Reshaping a minibinder for AcaC, one step at a time

The target is the bacterial protein AcaC: MIIIQDYINALKKGKIFGSKCNKCGSVTIPPHPVCPDCGNFEMDLFEIKSEGEVKSFTIIYIPPEQFKEESPYIVAIVSLNDGGGSILGRLLEVDPNNPENIKIGMKVKFEPLLKNDKIVVAFRPV

The starting binder is: QNIYEVAKEFIRKNVKNKKFKFKNDKMLKMAAKFVVMEVFGYEVSEFEVDYAIDEAIREIEKEQ

The predicted pose of the binder on its target:
């Protein structure tokens, strides 16, 4: 039915779902009804590992006004374990004013944040 | 305020204040995408967000 709402609800429970193409095996986050790689319409819901590694990161110094008091904060692309694909999220528990402590390849785990009744995808070092 | 306007404002401010390079900065697009998704929620179409960011960049390029 509404696949994206199921994705959001799972995030609130600490679970990450994607879709896996029955034809080519491609994994997509968030779940999509159509495979972006081959156009197949038969996509299975697939639970993805909540642990991963930082692939790249940046620091947001000047966010939109509603997040002004939270700046600066770190945003990372995280490669999720066991072929789970990549996802954007905030990196918690690392000081953005000391970026030497952010390492490509560092191990992280999904930790959902609830802000103003909205989920924010975030990760913490493990 | 819509996806395009949020993306454009973010890009302008961060480039003006030298937090990102405008050209050849993969991190700028990544940051803009994440910011838009935080503002509008993760239910927004990433395809629509990517398109809006590219349009915002094209508009800002015309201003250079």
């Amino acid at each position: 039915m509404i696949i994206i709402q199921d994705y959001i609800n799972a995030l609130k429970k600490g679970k990450i779902f994607g879709s896996k193409c029955n034809k080519c095996g491609s994994v997509t986050i968030p779940p999509h009804p159509v495979c972006p790689d081959c156009g197949n319409f038969e996509m299975d819901l697939f639970e993805i590992k909540s642990e991963g590694e930082v692939k790249s990161f940046t620091i947001i110094y000047i966010p939109p006004e509603q997040f002004k008091e939270e700046s600066p904060y770190i945003v990372a692309i995280v490669s999720l374990n066991d072929g789970g694909g990549s996802i954007l999220g905030r990196l918690l528990e690392v000081d953005p004013n000391n970026p030497e402590n952010i390492k490509i390849g560092m191990k992280v785990k999904f930790e959902p944040l609830l802000k103003n009744d909205k989920i924010v995808v975030a990760f913490r070092p493990v | 305020q819509n996806i395009y306007e949020v993306a454009k404002e973010f890009i302008r401010k961060n480039v003006k204040n030298k937090k990102f390079k405008f050209k050849n900065d993969k991190m700028l697009k990544m940051a803009a995408k994440f910011v838009v998704m935080e503002v509008f929620g993760y239910e927004v179409s990433e395809f629509e967000v990517d398109y809006a960011i590219d349009e915002a960049i094209r508009e800002i390029e015309k201003e250079q």

Every structure and binding effect described here is a computed prediction, and none has been measured.

If the binder's glutamate 38 changes to phenylalanine, does predicted binding get stronger? No, it weakens. Glu38 forms a salt bridge with the target's Arg90 and a hydrogen bond with its Tyr73. The ring keeps a contact with target Phe67 and reaches Lys115 and Val120, but it cannot pair with arginine's charge as glutamate does, which probably explains the loss. The starting design remains the parent, the best design so far.

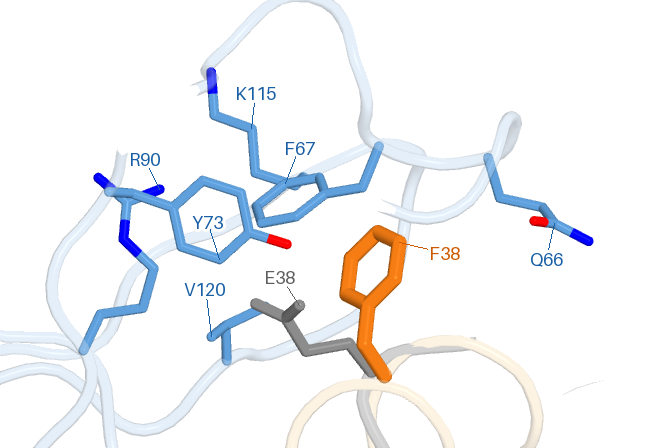
Glutamate 38 to phenylalanine near Phe67, Tyr73 and Arg90, with the old side chain gray, the new one orange and target residues blue. In every panel, a dashed line is a polar contact in that particular model; the text counts only contacts that most of the models share.

Is it worth changing the binder's lysine 33 to glycine and glutamate 38 to isoleucine? Probably not, as predicted binding falls sharply. Gly33 gives up lysine's contact with target Leu88, and glycine tends to loosen a helix like this one. Ile38 touches target Phe67 and Val120 but loses the salt bridge. Either replacement could be responsible.

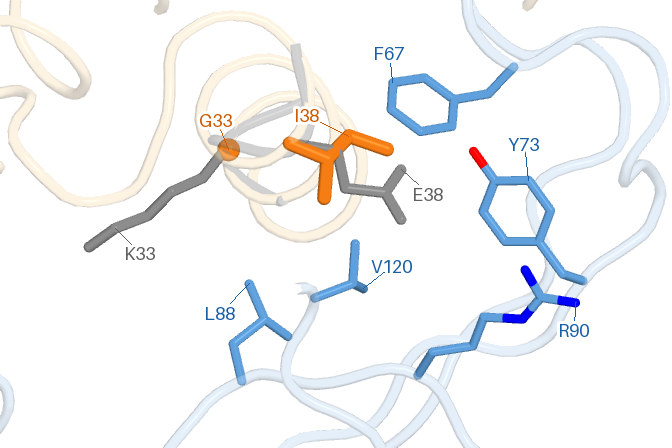
Lysine 33 to glycine and glutamate 38 to isoleucine, with target Phe67, Leu88 and Arg90.

Does the binder tolerate phenylalanine 10 to tyrosine together with glutamate 38 to methionine? No, much of its predicted affinity is lost. Phe10, in the first helix, rests against target Ile60 and Pro63, whereas Tyr10 only grazes them. Met38 still meets target Phe67 and Tyr73, without glutamate's polar bonds. The binder's Asn14 and Lys19 also let go of target Ile62, so the damage may be widespread.

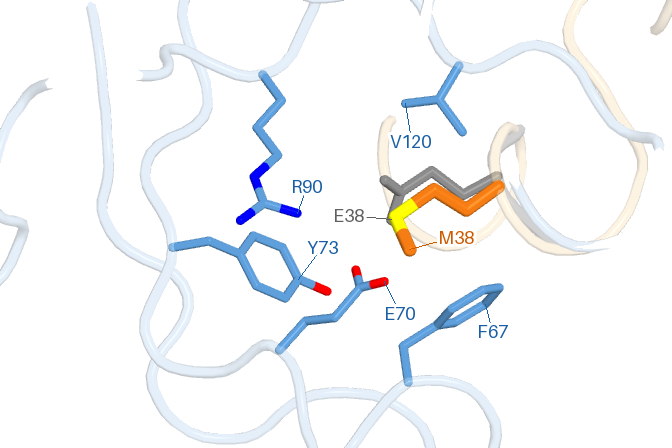
Glutamate 38 to methionine, with target Phe67, Tyr73 and Arg90.

Would phenylalanine 10 to leucine, paired with asparagine 14 to arginine, improve or spoil the binder's predicted hold? It spoils it badly. The pair removes an aromatic ring and the small amide that hydrogen bonds to the backbone of target Ile62. No reliable bound arrangement emerges, so the new contacts are unknown.

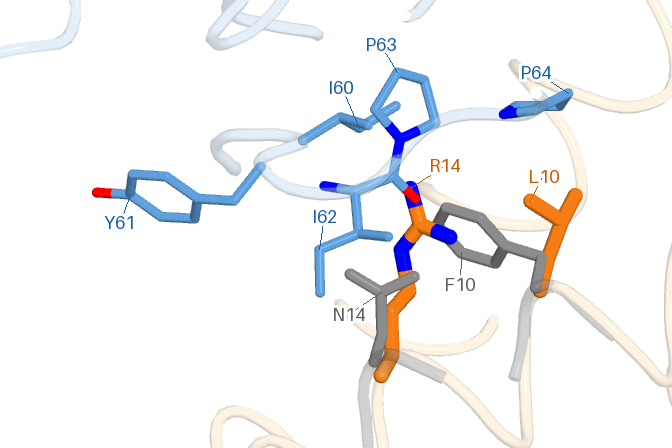
Phenylalanine 10 to leucine and asparagine 14 to arginine, laid onto the parent's pose beside target Ile60, Ile62 and Pro63.

If the binder carries phenylalanine 10 to tyrosine and glutamate 43 to glutamine, is it expected to bind better? No, far worse. Tyr10 keeps target Ile60 but loses Pro63, and the binder's Ala31 also leaves Ile60. Loop residue 43 shifts from target Ile4 to Ile8. Tyrosine's hydroxyl may sit poorly on a nonpolar patch, though this step cannot separate the two replacements.

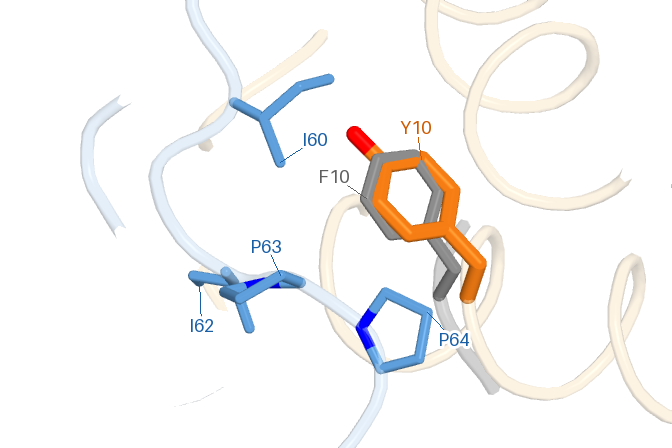
Phenylalanine 10 to tyrosine, with target Ile60, Pro63 and Pro64.

What about methionine 27 to lysine, in the binder's second helix? It is probably worthwhile, since a gain in binding is predicted. Met27 simply lies against target Thr58. Lys27 keeps that contact, adds Phe57 and hydrogen bonds to Phe57's backbone. Lysine seems to suit this target strand because its long carbon chain can pack while its tip donates a hydrogen bond. This design becomes the parent.

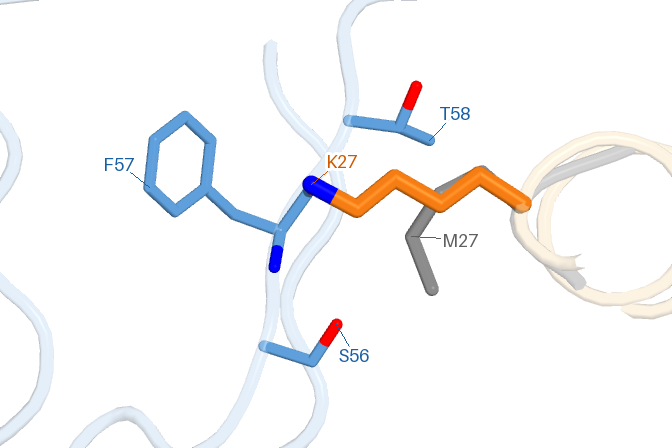
Methionine 27 to lysine, with target Ser56, Phe57 and Thr58.

Can the new parent take phenylalanine 34 to glutamate and glutamate 38 to valine without losing predicted affinity? No, the loss is large. Phe34 covers a mostly nonpolar target surface that includes Val75, Leu88 and Gly89. Placing a charge there while removing the Glu38 salt bridge could be doubly costly, but the model finds no convincing complex to inspect.

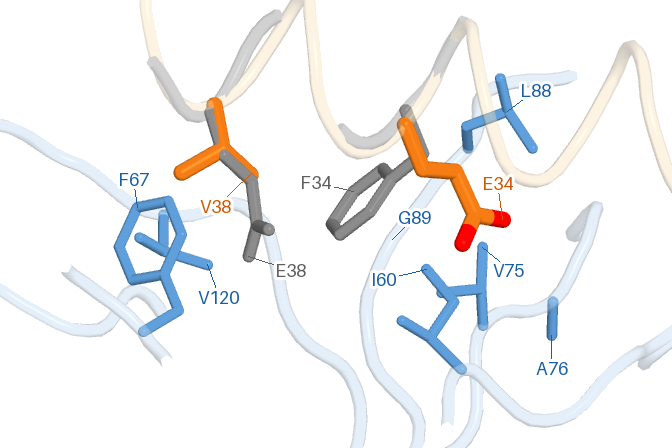
Phenylalanine 34 to glutamate and glutamate 38 to valine, laid onto the parent's pose near target Phe67, Val75 and Leu88.

Do alanine 31 to valine and phenylalanine 34 to aspartate help or harm the binder? They greatly harm predicted binding, and the placement is again uncertain. The parent's Ala31 sits against target Ile60, where branched valine might be cramped. Asp34 would bring another acid to the nonpolar surface. Both explanations are plausible, and neither is tested alone.

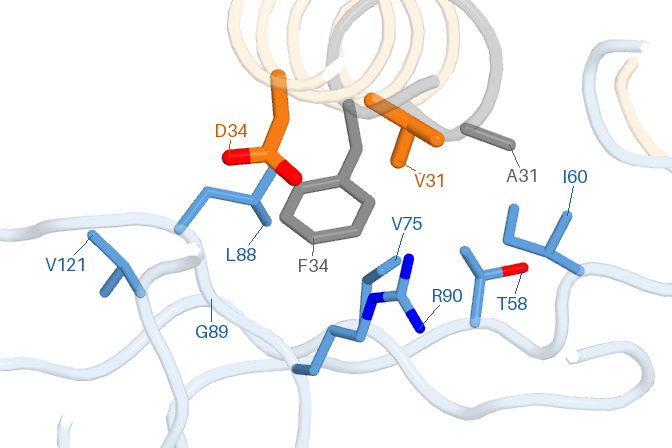
Alanine 31 to valine and phenylalanine 34 to aspartate, with target Ile60, Val75 and Leu88.

With lysine 26 to leucine and phenylalanine 34 to glutamine, does the binder's predicted grip tighten? Yes, it does. Residue 26 has no lasting target contact before or after. Gln34 keeps target Val75, Leu88 and Gly89 but leaves Tyr73 and Arg90, and the binder's Glu38 loses its hydrogen bond to Tyr73. Meanwhile, binder Met30 gains target Ser56 and binder Val39 gains Phe67. These contacts do not clearly explain the gain, and neither replacement can take sole credit. Both carry forward into the new parent.

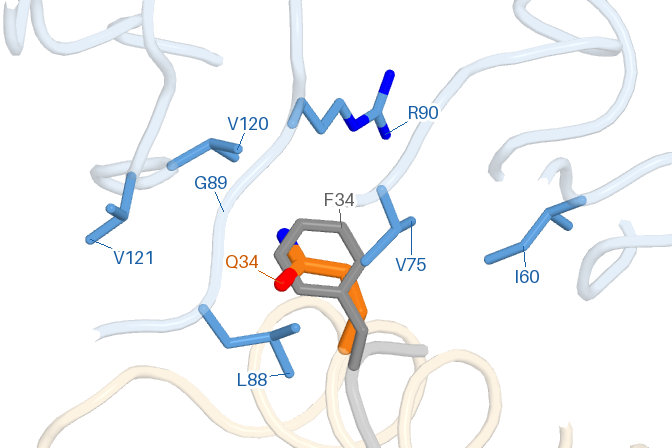
Phenylalanine 34 to glutamine, with target Val75, Leu88 and Gly89.

Is lysine 19 to tyrosine worth making, in the loop after the binder's first helix? Probably not, because binding is predicted to fall. Lys19 lies along target Tyr61 and Ile62, while Tyr19 reaches only Tyr61. A flexible chain may follow this target loop better than a rigid ring.

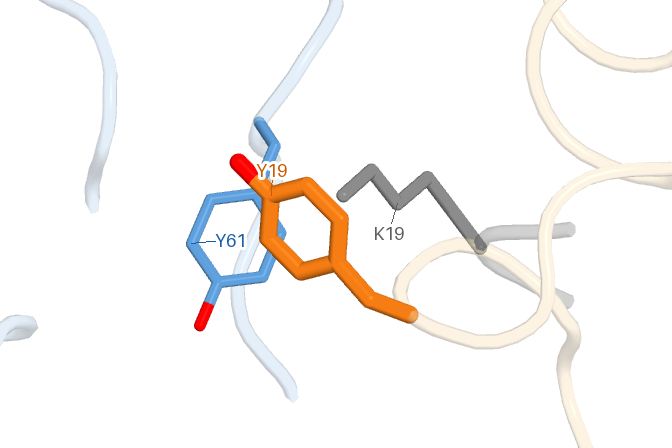
Lysine 19 to tyrosine beside target Tyr61, with the parent laid onto the new pose.

Is the binder's tyrosine 42 to leucine replacement tolerated? Yes, predicted affinity is about unchanged. Tyr42 lies against target Ile119, Val120 and Val121 and hydrogen bonds to Val121's backbone. Leu42 keeps Ile119 and picks up Ile8, so fresh nonpolar packing may offset what it loses. With no clear gain, the parent stays.

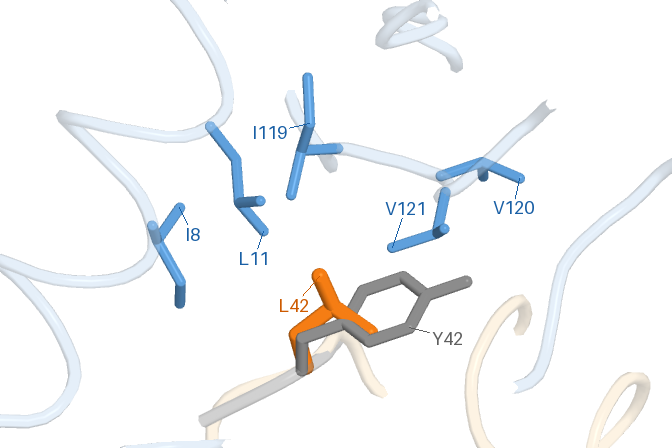
Tyrosine 42 to leucine, with target Ile8, Ile119 and Val121.

Does glutamate 43 to tryptophan tend to improve or spoil the binder's predicted affinity? It seems to do neither. Glu43 touches target Ile4, and the larger Trp43 extends to Gln5 and Ile8 as well. The extra coverage apparently adds little, and the parent keeps glutamate.

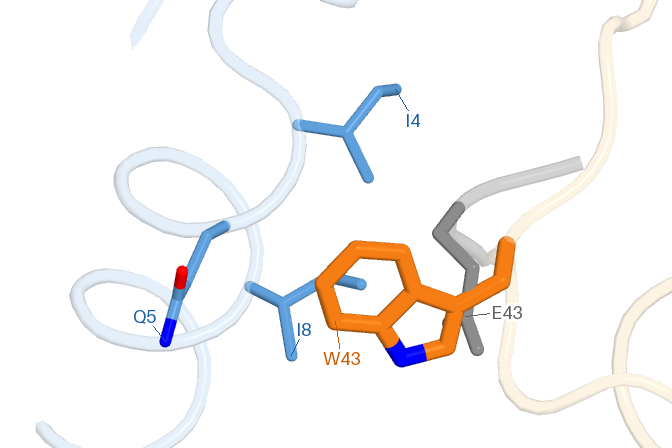
Glutamate 43 to tryptophan, with target Ile4, Gln5 and Ile8.

If the binder combines lysine 19 to tyrosine with tyrosine 42 to leucine, does modelled binding strengthen? No, it weakens. Tyr19 loses target Ile62 and only brushes Tyr61, while Leu42 again settles against target Ile8 and Ile119. Given how each replacement behaves alone, Tyr19 is the likely cause.

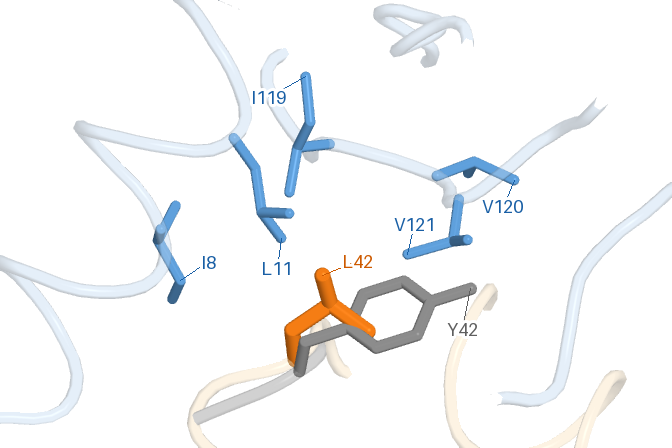
Tyrosine 42 to leucine in this pairing, with target Ile8, Ile119 and Val120.

How about the binder's phenylalanine 10 to leucine on its own? Probably not, as a steep drop in binding is predicted. In this parent Phe10 rests on target Ile60. Leu10 touches Pro63 instead, and binder Lys19 slips off target Ile62. Leucine is also hydrophobic, so the ring's size and shape appear to matter.

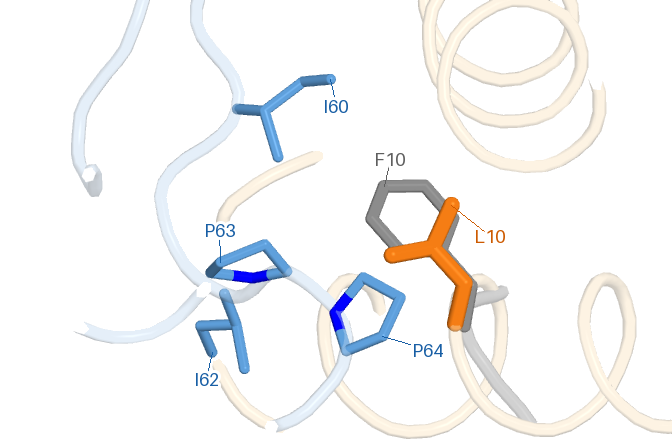
Phenylalanine 10 to leucine, with target Ile60, Ile62 and Pro63.

Can the binder accept asparagine 17 to histidine alongside lysine 19 to tyrosine? No, predicted affinity falls. Residue 17 moves from target Ile62 to Tyr61, and Tyr19 spreads over target Thr58, Ile59 and Tyr61. Both positions thus abandon Ile62, which the wider contact elsewhere does not seem to repay.

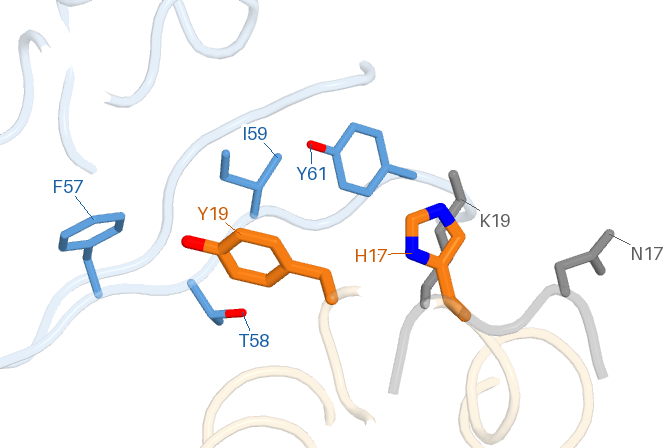
Asparagine 17 to histidine and lysine 19 to tyrosine near target Thr58, Ile59 and Tyr61, with the parent laid onto the new pose.

Would lysine 13 to glutamate with tyrosine 42 to leucine raise or lower the binder's predicted affinity? It stays about the same. Glu13 touches target Ile62 just as lysine does, suggesting that the carbon chain matters more than the charge. Leu42 repeats its packing with target Ile8 and Ile119. The parent is kept.

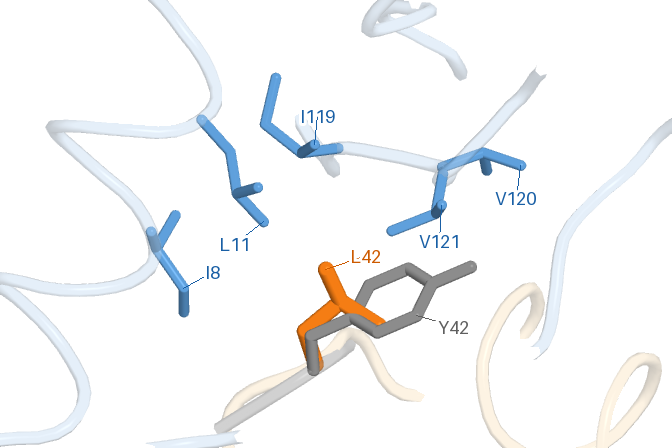
Tyrosine 42 to leucine in the Glu13 variant, with target Ile8, Ile119 and Val121.

The best design overall carries lysine 26 to leucine, methionine 27 to lysine and phenylalanine 34 to glutamine. It is predicted to bind better than the start, with a confidently modelled interface.

Its sequence is: QNIYEVAKEFIRKNVKNKKFKFKNDLKLKMAAKQVVMEVFGYEVSEFEVDYAIDEAIREIEKEQ

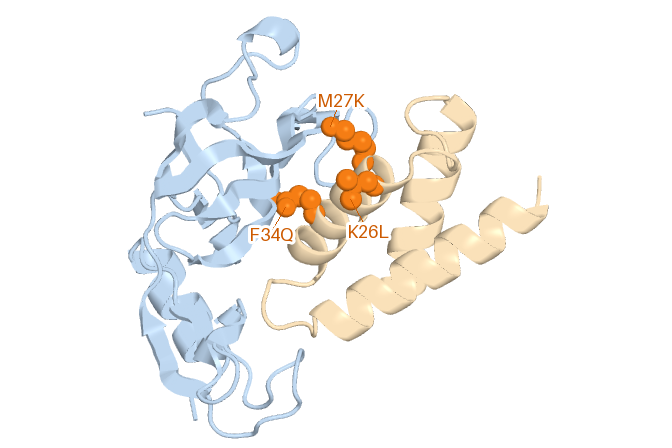
The whole final complex, with the target pale blue, the binder pale orange and the changed side chains as orange spheres.

Against AcaC, the predictions favor a binder with phenylalanine at 10 to cover target Ile60, lysine at 19 to lie along Tyr61 and Ile62, and lysine at 27 to bond with the backbone of Phe57. They also favor glutamate at 38, probably for its salt bridge to target Arg90, since the best design does without its Tyr73 hydrogen bond. Binder Met30, never varied, packs broadly over the target's strands, and binder Asn14 and Val39 supply hydrogen bonds to target Ile62 and Lys118.

Binder position 34 accepts neutral glutamine, at least alongside Leu26, while positions 13, 42 and 43 have some freedom. The predictions argue against leucine at 10, tyrosine at 19 and nonpolar side chains at 38. Tyrosine at 10 and acids at 34 also look risky, although they appear only in paired replacements.